The binder covered a stretch of β-strands and flanking loops on a DUF1850 domain-containing protein from Alphaproteobacteria, a surface where tryptophans lay among acidic and small polar side chains. The structures and effects described here all came from computation, and none was measured in an experiment.

Target sequence: MSLCILAAGKTVTLSVAAFTLSWTHSVERTRWQEDWKVTSSGLRVVEARIEGSGAGMEPPEGAVLKEGWWSYAPDVGPQRRVVLAASGATSDGWTLCTVQGCRELGRTAGGPIVLEPCRPDGTSQPR

Starting minibinder, 77 residues: MSEEKIFERIKKYLEENNFDVSGVKKGSERYKKILELIEKYKNDPKKFAEVLRGFVPKKNGFSAAHFSGKIAELFKD

Here is the predicted structure of the unmutated complex.
């Protein structure tokens, strides 16, 4: 499986089966992370983490504090595609990290960012 | 698209995904605040979703990235 990233009219293909999204919450200014897997049934979020120093937010039911992070398993099934909201000039974008490295998404004004499993030939799925 | 139409799409999404919208009736304080947020952040959907999440409880864990993308799509015609 490969991950396809569609942004700014371009497609980036990464030969990976997992990625981590991280960002700073625009209001609370805490670090947020989500671990995702690329599967045959779609993109699957397997863990979410919220920095514990951000005490202004109530953690979701079932969250546990581990090494300074509130950790929980999101109740969201596999997604054929995931749209990341584009940030404006006043908010941070998204950092996407894999075993191949990290890249910044959405730091400049632009259209939506789409994440999806690539087709078997390494191209993005039809819309 | 009018702010009221965007609000109705957001409310429907929240209801369908087990968010508590019981305090969000037309004319309520929460209704008025959400309309203000729509106008204020219509060009920053990531920030809108982050602020909105603080207004609506959810019983189960959610994905913030997934939520923000879904909310942003509701601003489109």

The binder's third helix lay against target Trp23, His25 and Ser26. A loop then ran past target Asp75 and Tyr72 into the fourth helix, which began at target Glu34 and reached Gln79 and Trp94. Each candidate was made from the incumbent, the best design up to that point, and compared with it. All changes were to the binder.

## Candidate 1: S68I

Applied to the starting design, S68I was predicted to be binding-neutral. Ser68, in the binder's fourth helix, rested on target Trp94, and isoleucine did the same. Elsewhere, binder Lys46 gained a hydrogen bond to target Ser26 and binder Ala65 met target Trp23, without evident benefit. The change was not kept.

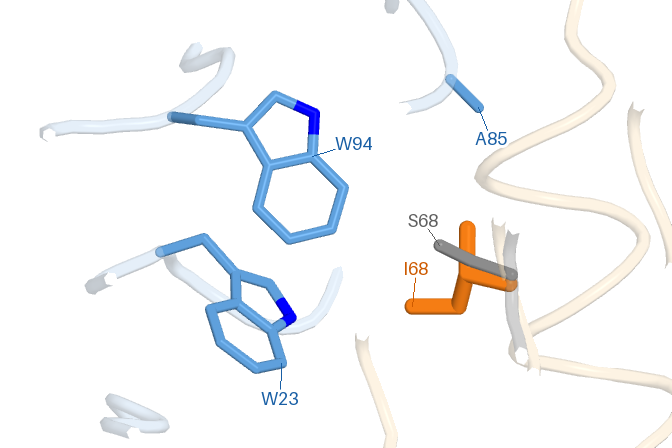
S68I beside target Trp23, Ala85 and Trp94, with the old side chain gray, the new one orange and target residues blue. Throughout, dashed lines are the polar contacts of just the one model drawn; a bond that most other predictions lack is treated as absent in the text.

## Candidate 2: E50I, G61M, A65I

Together, E50I, G61M and A65I appeared highly detrimental to predicted binding. Binder Glu50 had hydrogen-bonded to target Ser26, while the backbones of binder Gly61 and Ala65 had bonded to target Asp75 and Glu34, respectively. The variant could not be placed reliably. Lost polar bonds or crowding were plausible causes, but no single change could be blamed.

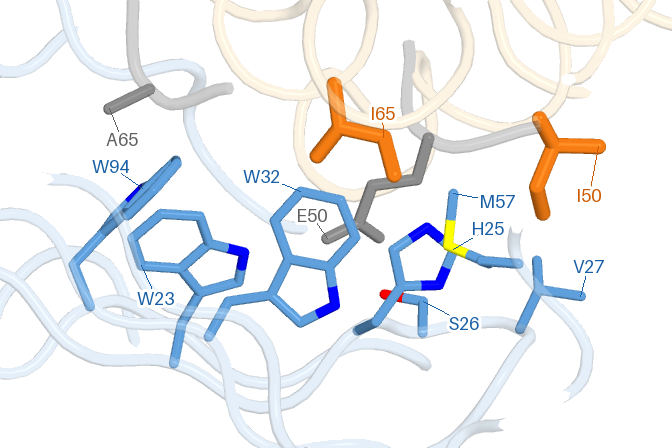
A65I and E50I, laid onto the earlier design's pose, near target Trp23, His25, Ser26 and Trp94.

## Candidate 3: K70I

The K70I variant was expected to bind less avidly than the incumbent. Lys70, in the binder's fourth helix, only grazed target Gln79, and isoleucine made no lasting contact. So small a difference in contacts did not explain the loss.

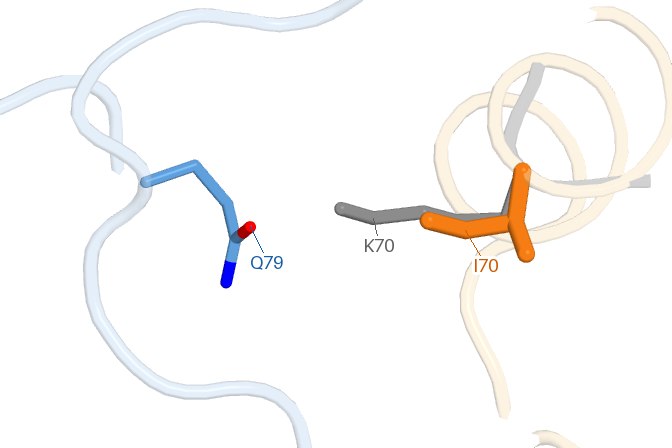
K70I shown with target Gln79.

## Candidate 4: K46V

Grafting K46V onto the incumbent greatly loosened its modeled grip on the target. From the third helix, binder Lys46 had lain against target Trp23, Ala85, Ser87 and Trp94 and hydrogen-bonded to the backbone of Asp92. With valine, no dependable binding arrangement emerged. Lysine offers a long hydrocarbon stem and a polar tip, and short, branched valine probably replaced neither.

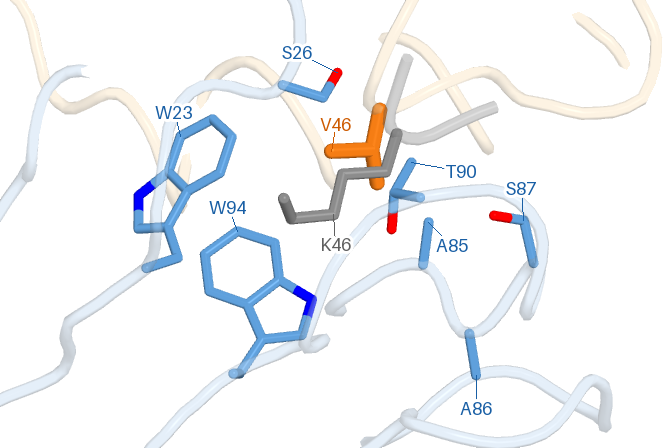
K46V among target Trp23, Ala85, Ser87 and Trp94.

## Candidate 5: S68W

When S68W was modeled, the complex was strongly destabilized. Where serine had touched only target Trp94, tryptophan also reached Trp23 and Trp32. Wider contact did not mean a better fit: since isoleucine had been tolerated, the rigid indole was perhaps too bulky to settle among the target's own rings.

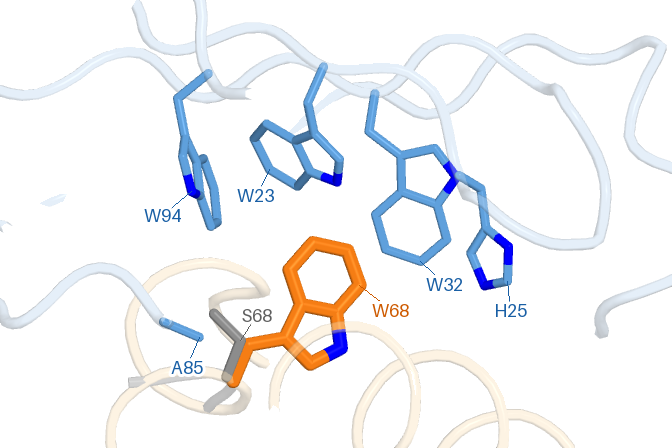
S68W with target Trp23, Trp32 and Trp94.

## Candidate 6: K47G, S63M, H66F

Applied to the incumbent, K47G, S63M and H66F were predicted to disfavor binding heavily. Binder Lys47 had leaned on target Ser26, and binder Ser63 and His66 had hydrogen-bonded to target Glu34 and Gln79, respectively. The variant's position on the target was uncertain. Methionine and phenylalanine could not reproduce those bonds, and glycine tends to weaken helices, so any of the three may have contributed.

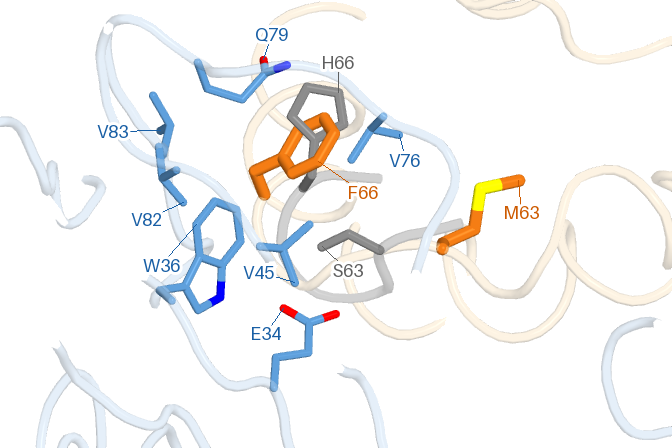
S63M and H66F near target Glu34, Trp36, Val76 and Gln79.

## Candidate 7: K46Y

K46Y appeared severely detrimental to computed binding. The packing and hydrogen bond of binder Lys46 gave way to a complex with no well-defined geometry. Tyrosine has length and a polar end, but its stiff, uncharged ring presumably could not follow lysine's path beside target Trp94.

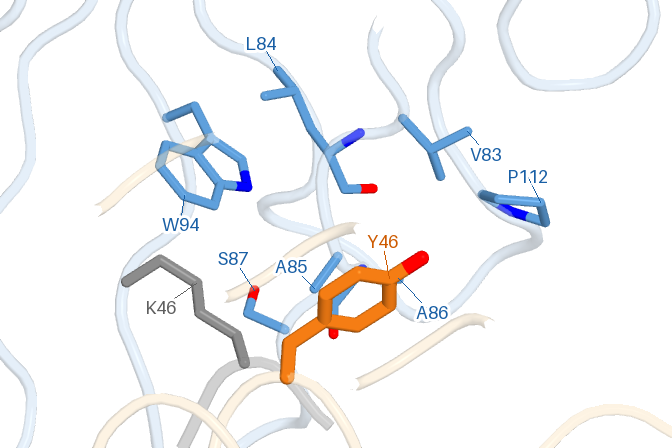
K46Y, superimposed on the earlier design's pose, with target Ala85, Ser87 and Trp94.

## Candidate 8: A64W

The A64W variant was predicted to bind less avidly than the incumbent. At the start of the binder's fourth helix, tryptophan kept alanine's contacts with target Trp23 and Trp32 and its backbone bond to Glu34. It found no new partner, and binder Ser68 lost touch with target Trp94, suggesting that the bulk nudged the helix away.

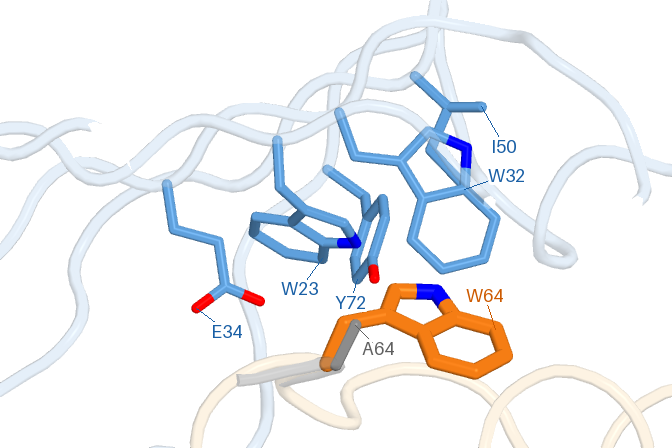
A64W beside target Trp23, Trp32 and Glu34.

## Candidate 9: G61P, A64G, S68I

Grafting G61P, A64G and S68I onto the incumbent, still the starting design, improved its predicted grip. In the binder's loop, Pro61 retained the backbone bond to target Asp75 and added packing against Pro60, Tyr72 and Pro74. Binder Gly64 gave up alanine's tryptophan contacts but stayed bonded to target Glu34, while binder Ile68 spanned target Trp23 and Trp94. Binder Lys46 also gained hydrogen bonds to target Thr24 and Ser26.

Proline may have stiffened the loop while supplying a nonpolar face, and glycine may have made room for isoleucine. S68I alone had been neutral, however, and the other two were never separated, so the credit belonged to the set. All three were carried forward.

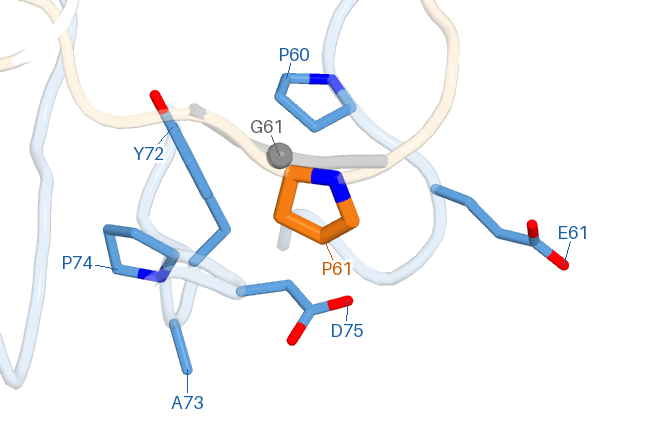
G61P with target Pro60, Tyr72, Pro74 and Asp75.

## Candidate 10: K46T, A65L, H66S

When K46T, A65L and H66S were modeled, the complex was greatly destabilized, and no trustworthy placement was found. The changes removed binder Lys46, enlarged binder Ala65 where it met target Trp23 and Trp94, and shortened binder His66, which had reached target Val76 and Gln79. Earlier results made the lysine a suspect, though its share could not be isolated.

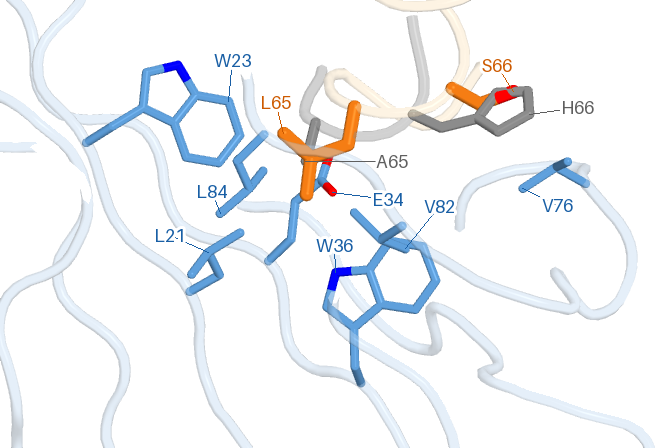
A65L and H66S near target Trp23, Glu34, Trp36 and Val76.

## Candidate 11: K46M

Applied to the incumbent, K46M disfavored binding in the model. Methionine packed against target Ala85 and Trp94 but lacked lysine's hydrogen bonds to Ser26 and the Thr24 backbone. The penalty was milder than valine's or tyrosine's had been in the starting design, suggesting that a flexible chain did part of the job and the charged tip the rest.

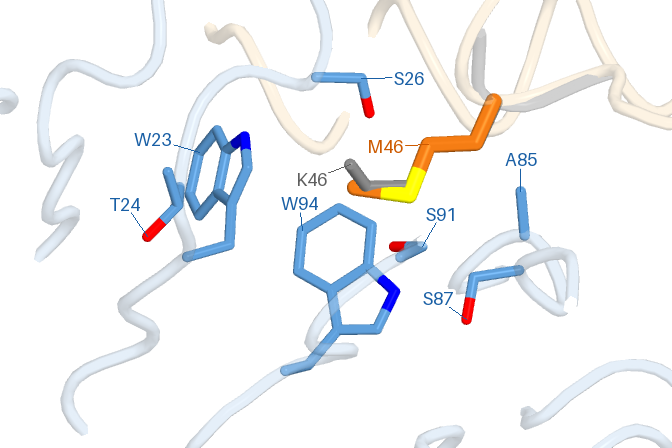
K46M among target Thr24, Ser26, Ala85 and Trp94.

## Candidate 12: E50Y

E50Y appeared very detrimental to modeled binding. Glu50, in the binder's third helix, had hydrogen-bonded to both the backbone and side chain of target Ser26. Tyrosine bonded instead to the backbone of target Thr24 and lay across His25, Ser26 and Val27. The binder shifted, and its Lys46 lost the bonds to target Thr24 and Ser26. A compact carboxylate seemed to suit this polar edge better than a ring.

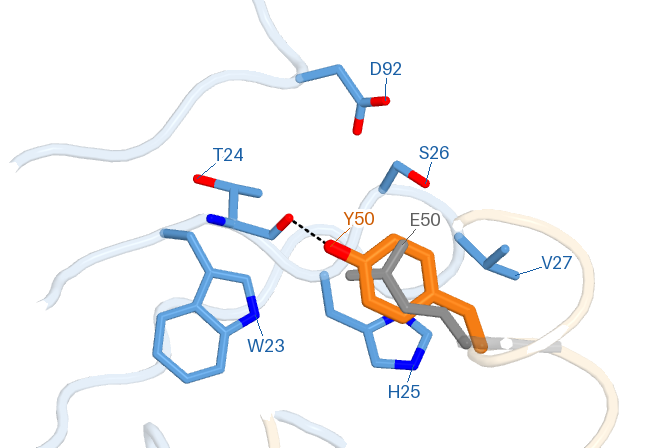
E50Y alongside target Thr24, His25, Ser26 and Val27.

## Candidate 13: N43Q, E50H, P61W

The variant bearing N43Q, E50H and P61W was expected to bind far less avidly than the incumbent. Binder loop position 43 had no persistent target contact before or after. Binder His50 still bonded to target Ser26, and binder Trp61 kept the backbone bond to target Asp75, leaving Pro74 and spreading onto Glu61 and Gly62. Binder Lys46 traded its bonds to target Thr24 and Ser26 for one to Gly93. That disturbance may have mattered, but the contacts did not single out a cause.

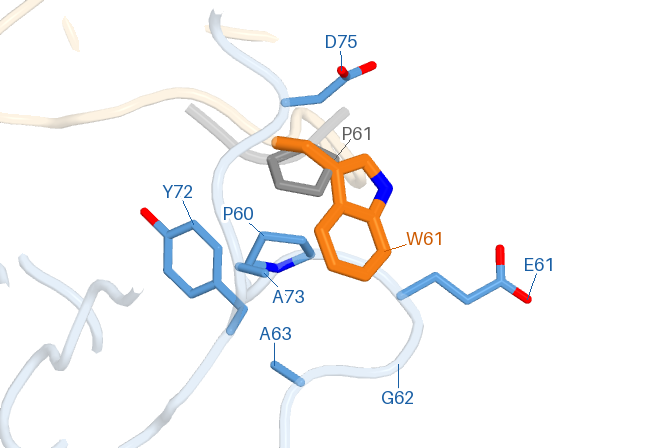
P61W with target Pro60, Glu61, Gly62, Tyr72 and Asp75.

## Candidate 14: R53E

Grafting R53E onto the incumbent left its computed grip essentially unchanged. Arg53, in the binder's third helix, had rested on target Met57. Glutamate kept that contact and added a hydrogen bond to target His25. Tolerance of the reversal suggested that the sign of the charge mattered little here, and arginine was retained.

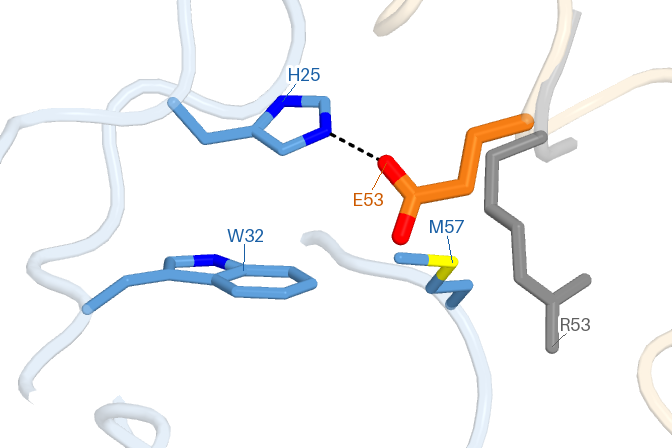
R53E near target His25, Trp32 and Met57.

## Candidate 15: R53I

When R53I was modeled, the complex was stabilized. Isoleucine stayed against target Met57 and also reached Trp32, a nonpolar pair that probably suited a hydrocarbon better than either charged residue. Binder Glu50 gained a backbone bond to target His25, although binder Lys46 lost its bond to target Thr24. This candidate became the incumbent.

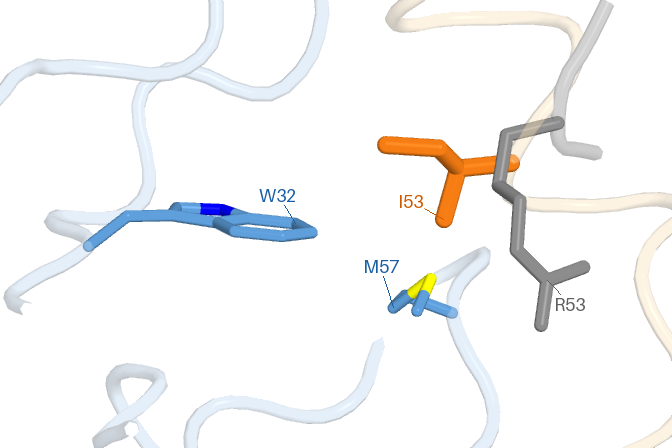
R53I beside target Trp32 and Met57.

## Candidate 16: N60K

Applied to the incumbent, N60K was predicted to favor binding. In the binder's loop, Asn60 had merely brushed target Pro60, whereas lysine lay against target Asp75 and formed a salt bridge with it. The charge pairing apparently outweighed the packing lost between binder Ile53 and target Trp32, and between binder Pro61 and target Asp75. The change was carried forward.

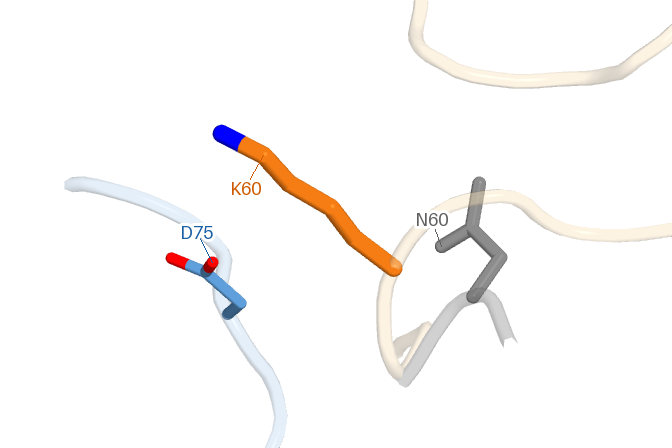
N60K shown with target Asp75.

## Candidate 17: H66I

H66I appeared inconsequential for predicted binding. In the binder's fourth helix, isoleucine preserved histidine's packing against target Val76 and Gln79, gave up the hydrogen bond to Gln79 and reached Trp36. Binder Lys46 also lost its bond to target Ser26. Added nonpolar contact may have offset the polar losses, and histidine stayed.

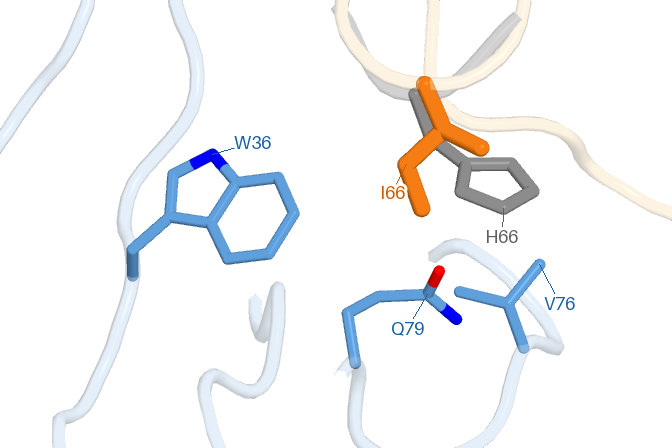
H66I among target Trp36, Val76 and Gln79.

## Candidate 18: K47V

The K47V variant was expected to bind about as well as the incumbent. Lys47, in the binder's third helix, had touched target Ser26 and Val27, and valine reached only Ser26. Neither length nor charge seemed essential here, and the change was not adopted.

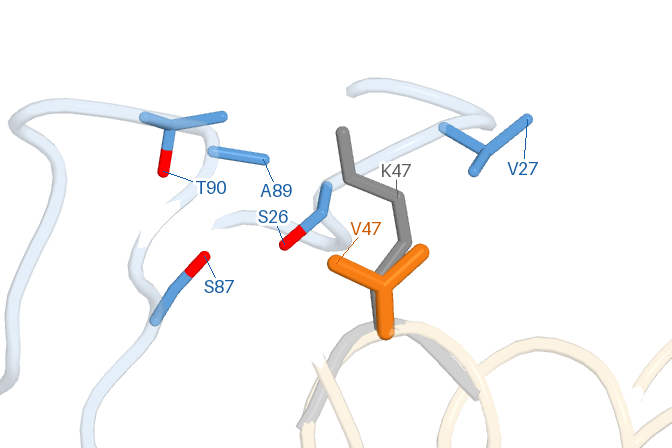
K47V near target Ser26 and Val27.

## The resulting design

The best design carried R53I, N60K, G61P, A64G and S68I. It was predicted to bind far better than the starting design, with a confidently modeled interface.

Final sequence: MSEEKIFERIKKYLEENNFDVSGVKKGSERYKKILELIEKYKNDPKKFAEVLIGFVPKKKPFSGAHFIGKIAELFKD

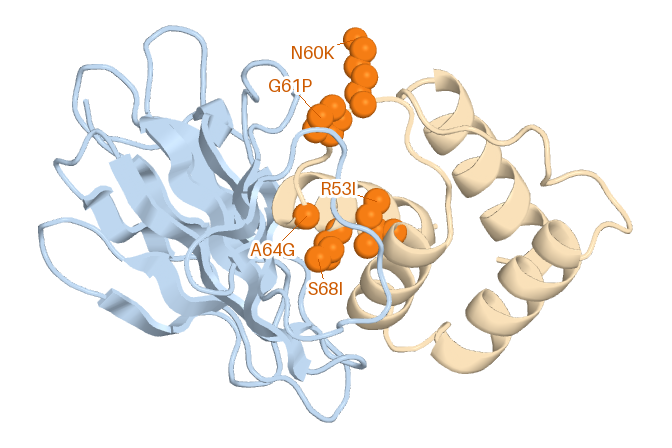
The whole final complex, with the target pale blue, the binder pale orange and side chains that differ from the start as orange spheres.

The predictions favored two polar anchors on the binder's third helix: Lys46, with its stem on target Trp94 and its tip available for hydrogen bonding, and Glu50, bonded to target Ser26. They also preferred isoleucine to a charged residue at binder position 53, although its contact with target Trp32 did not persist.

In the binder's loop, they favored Lys60 opposite target Asp75 and, as a set with Gly64 and Ile68, Pro61 against target Tyr72 and Pro74. Binder Ser63, Gly64 and Ala65 held target Glu34 through hydrogen bonds, while binder Phe62, never varied, covered target Trp32 and Met57. Binder positions 47 and 66 tolerated branched hydrocarbons, whereas position 70 fared better with lysine than isoleucine.

The predictions argued against replacing binder Lys46 or placing large aromatic rings at binder positions 50, 64 and 68. Against this target's tryptophans, they favored small or aliphatic side chains on the fourth helix, with the surrounding polar anchors left intact.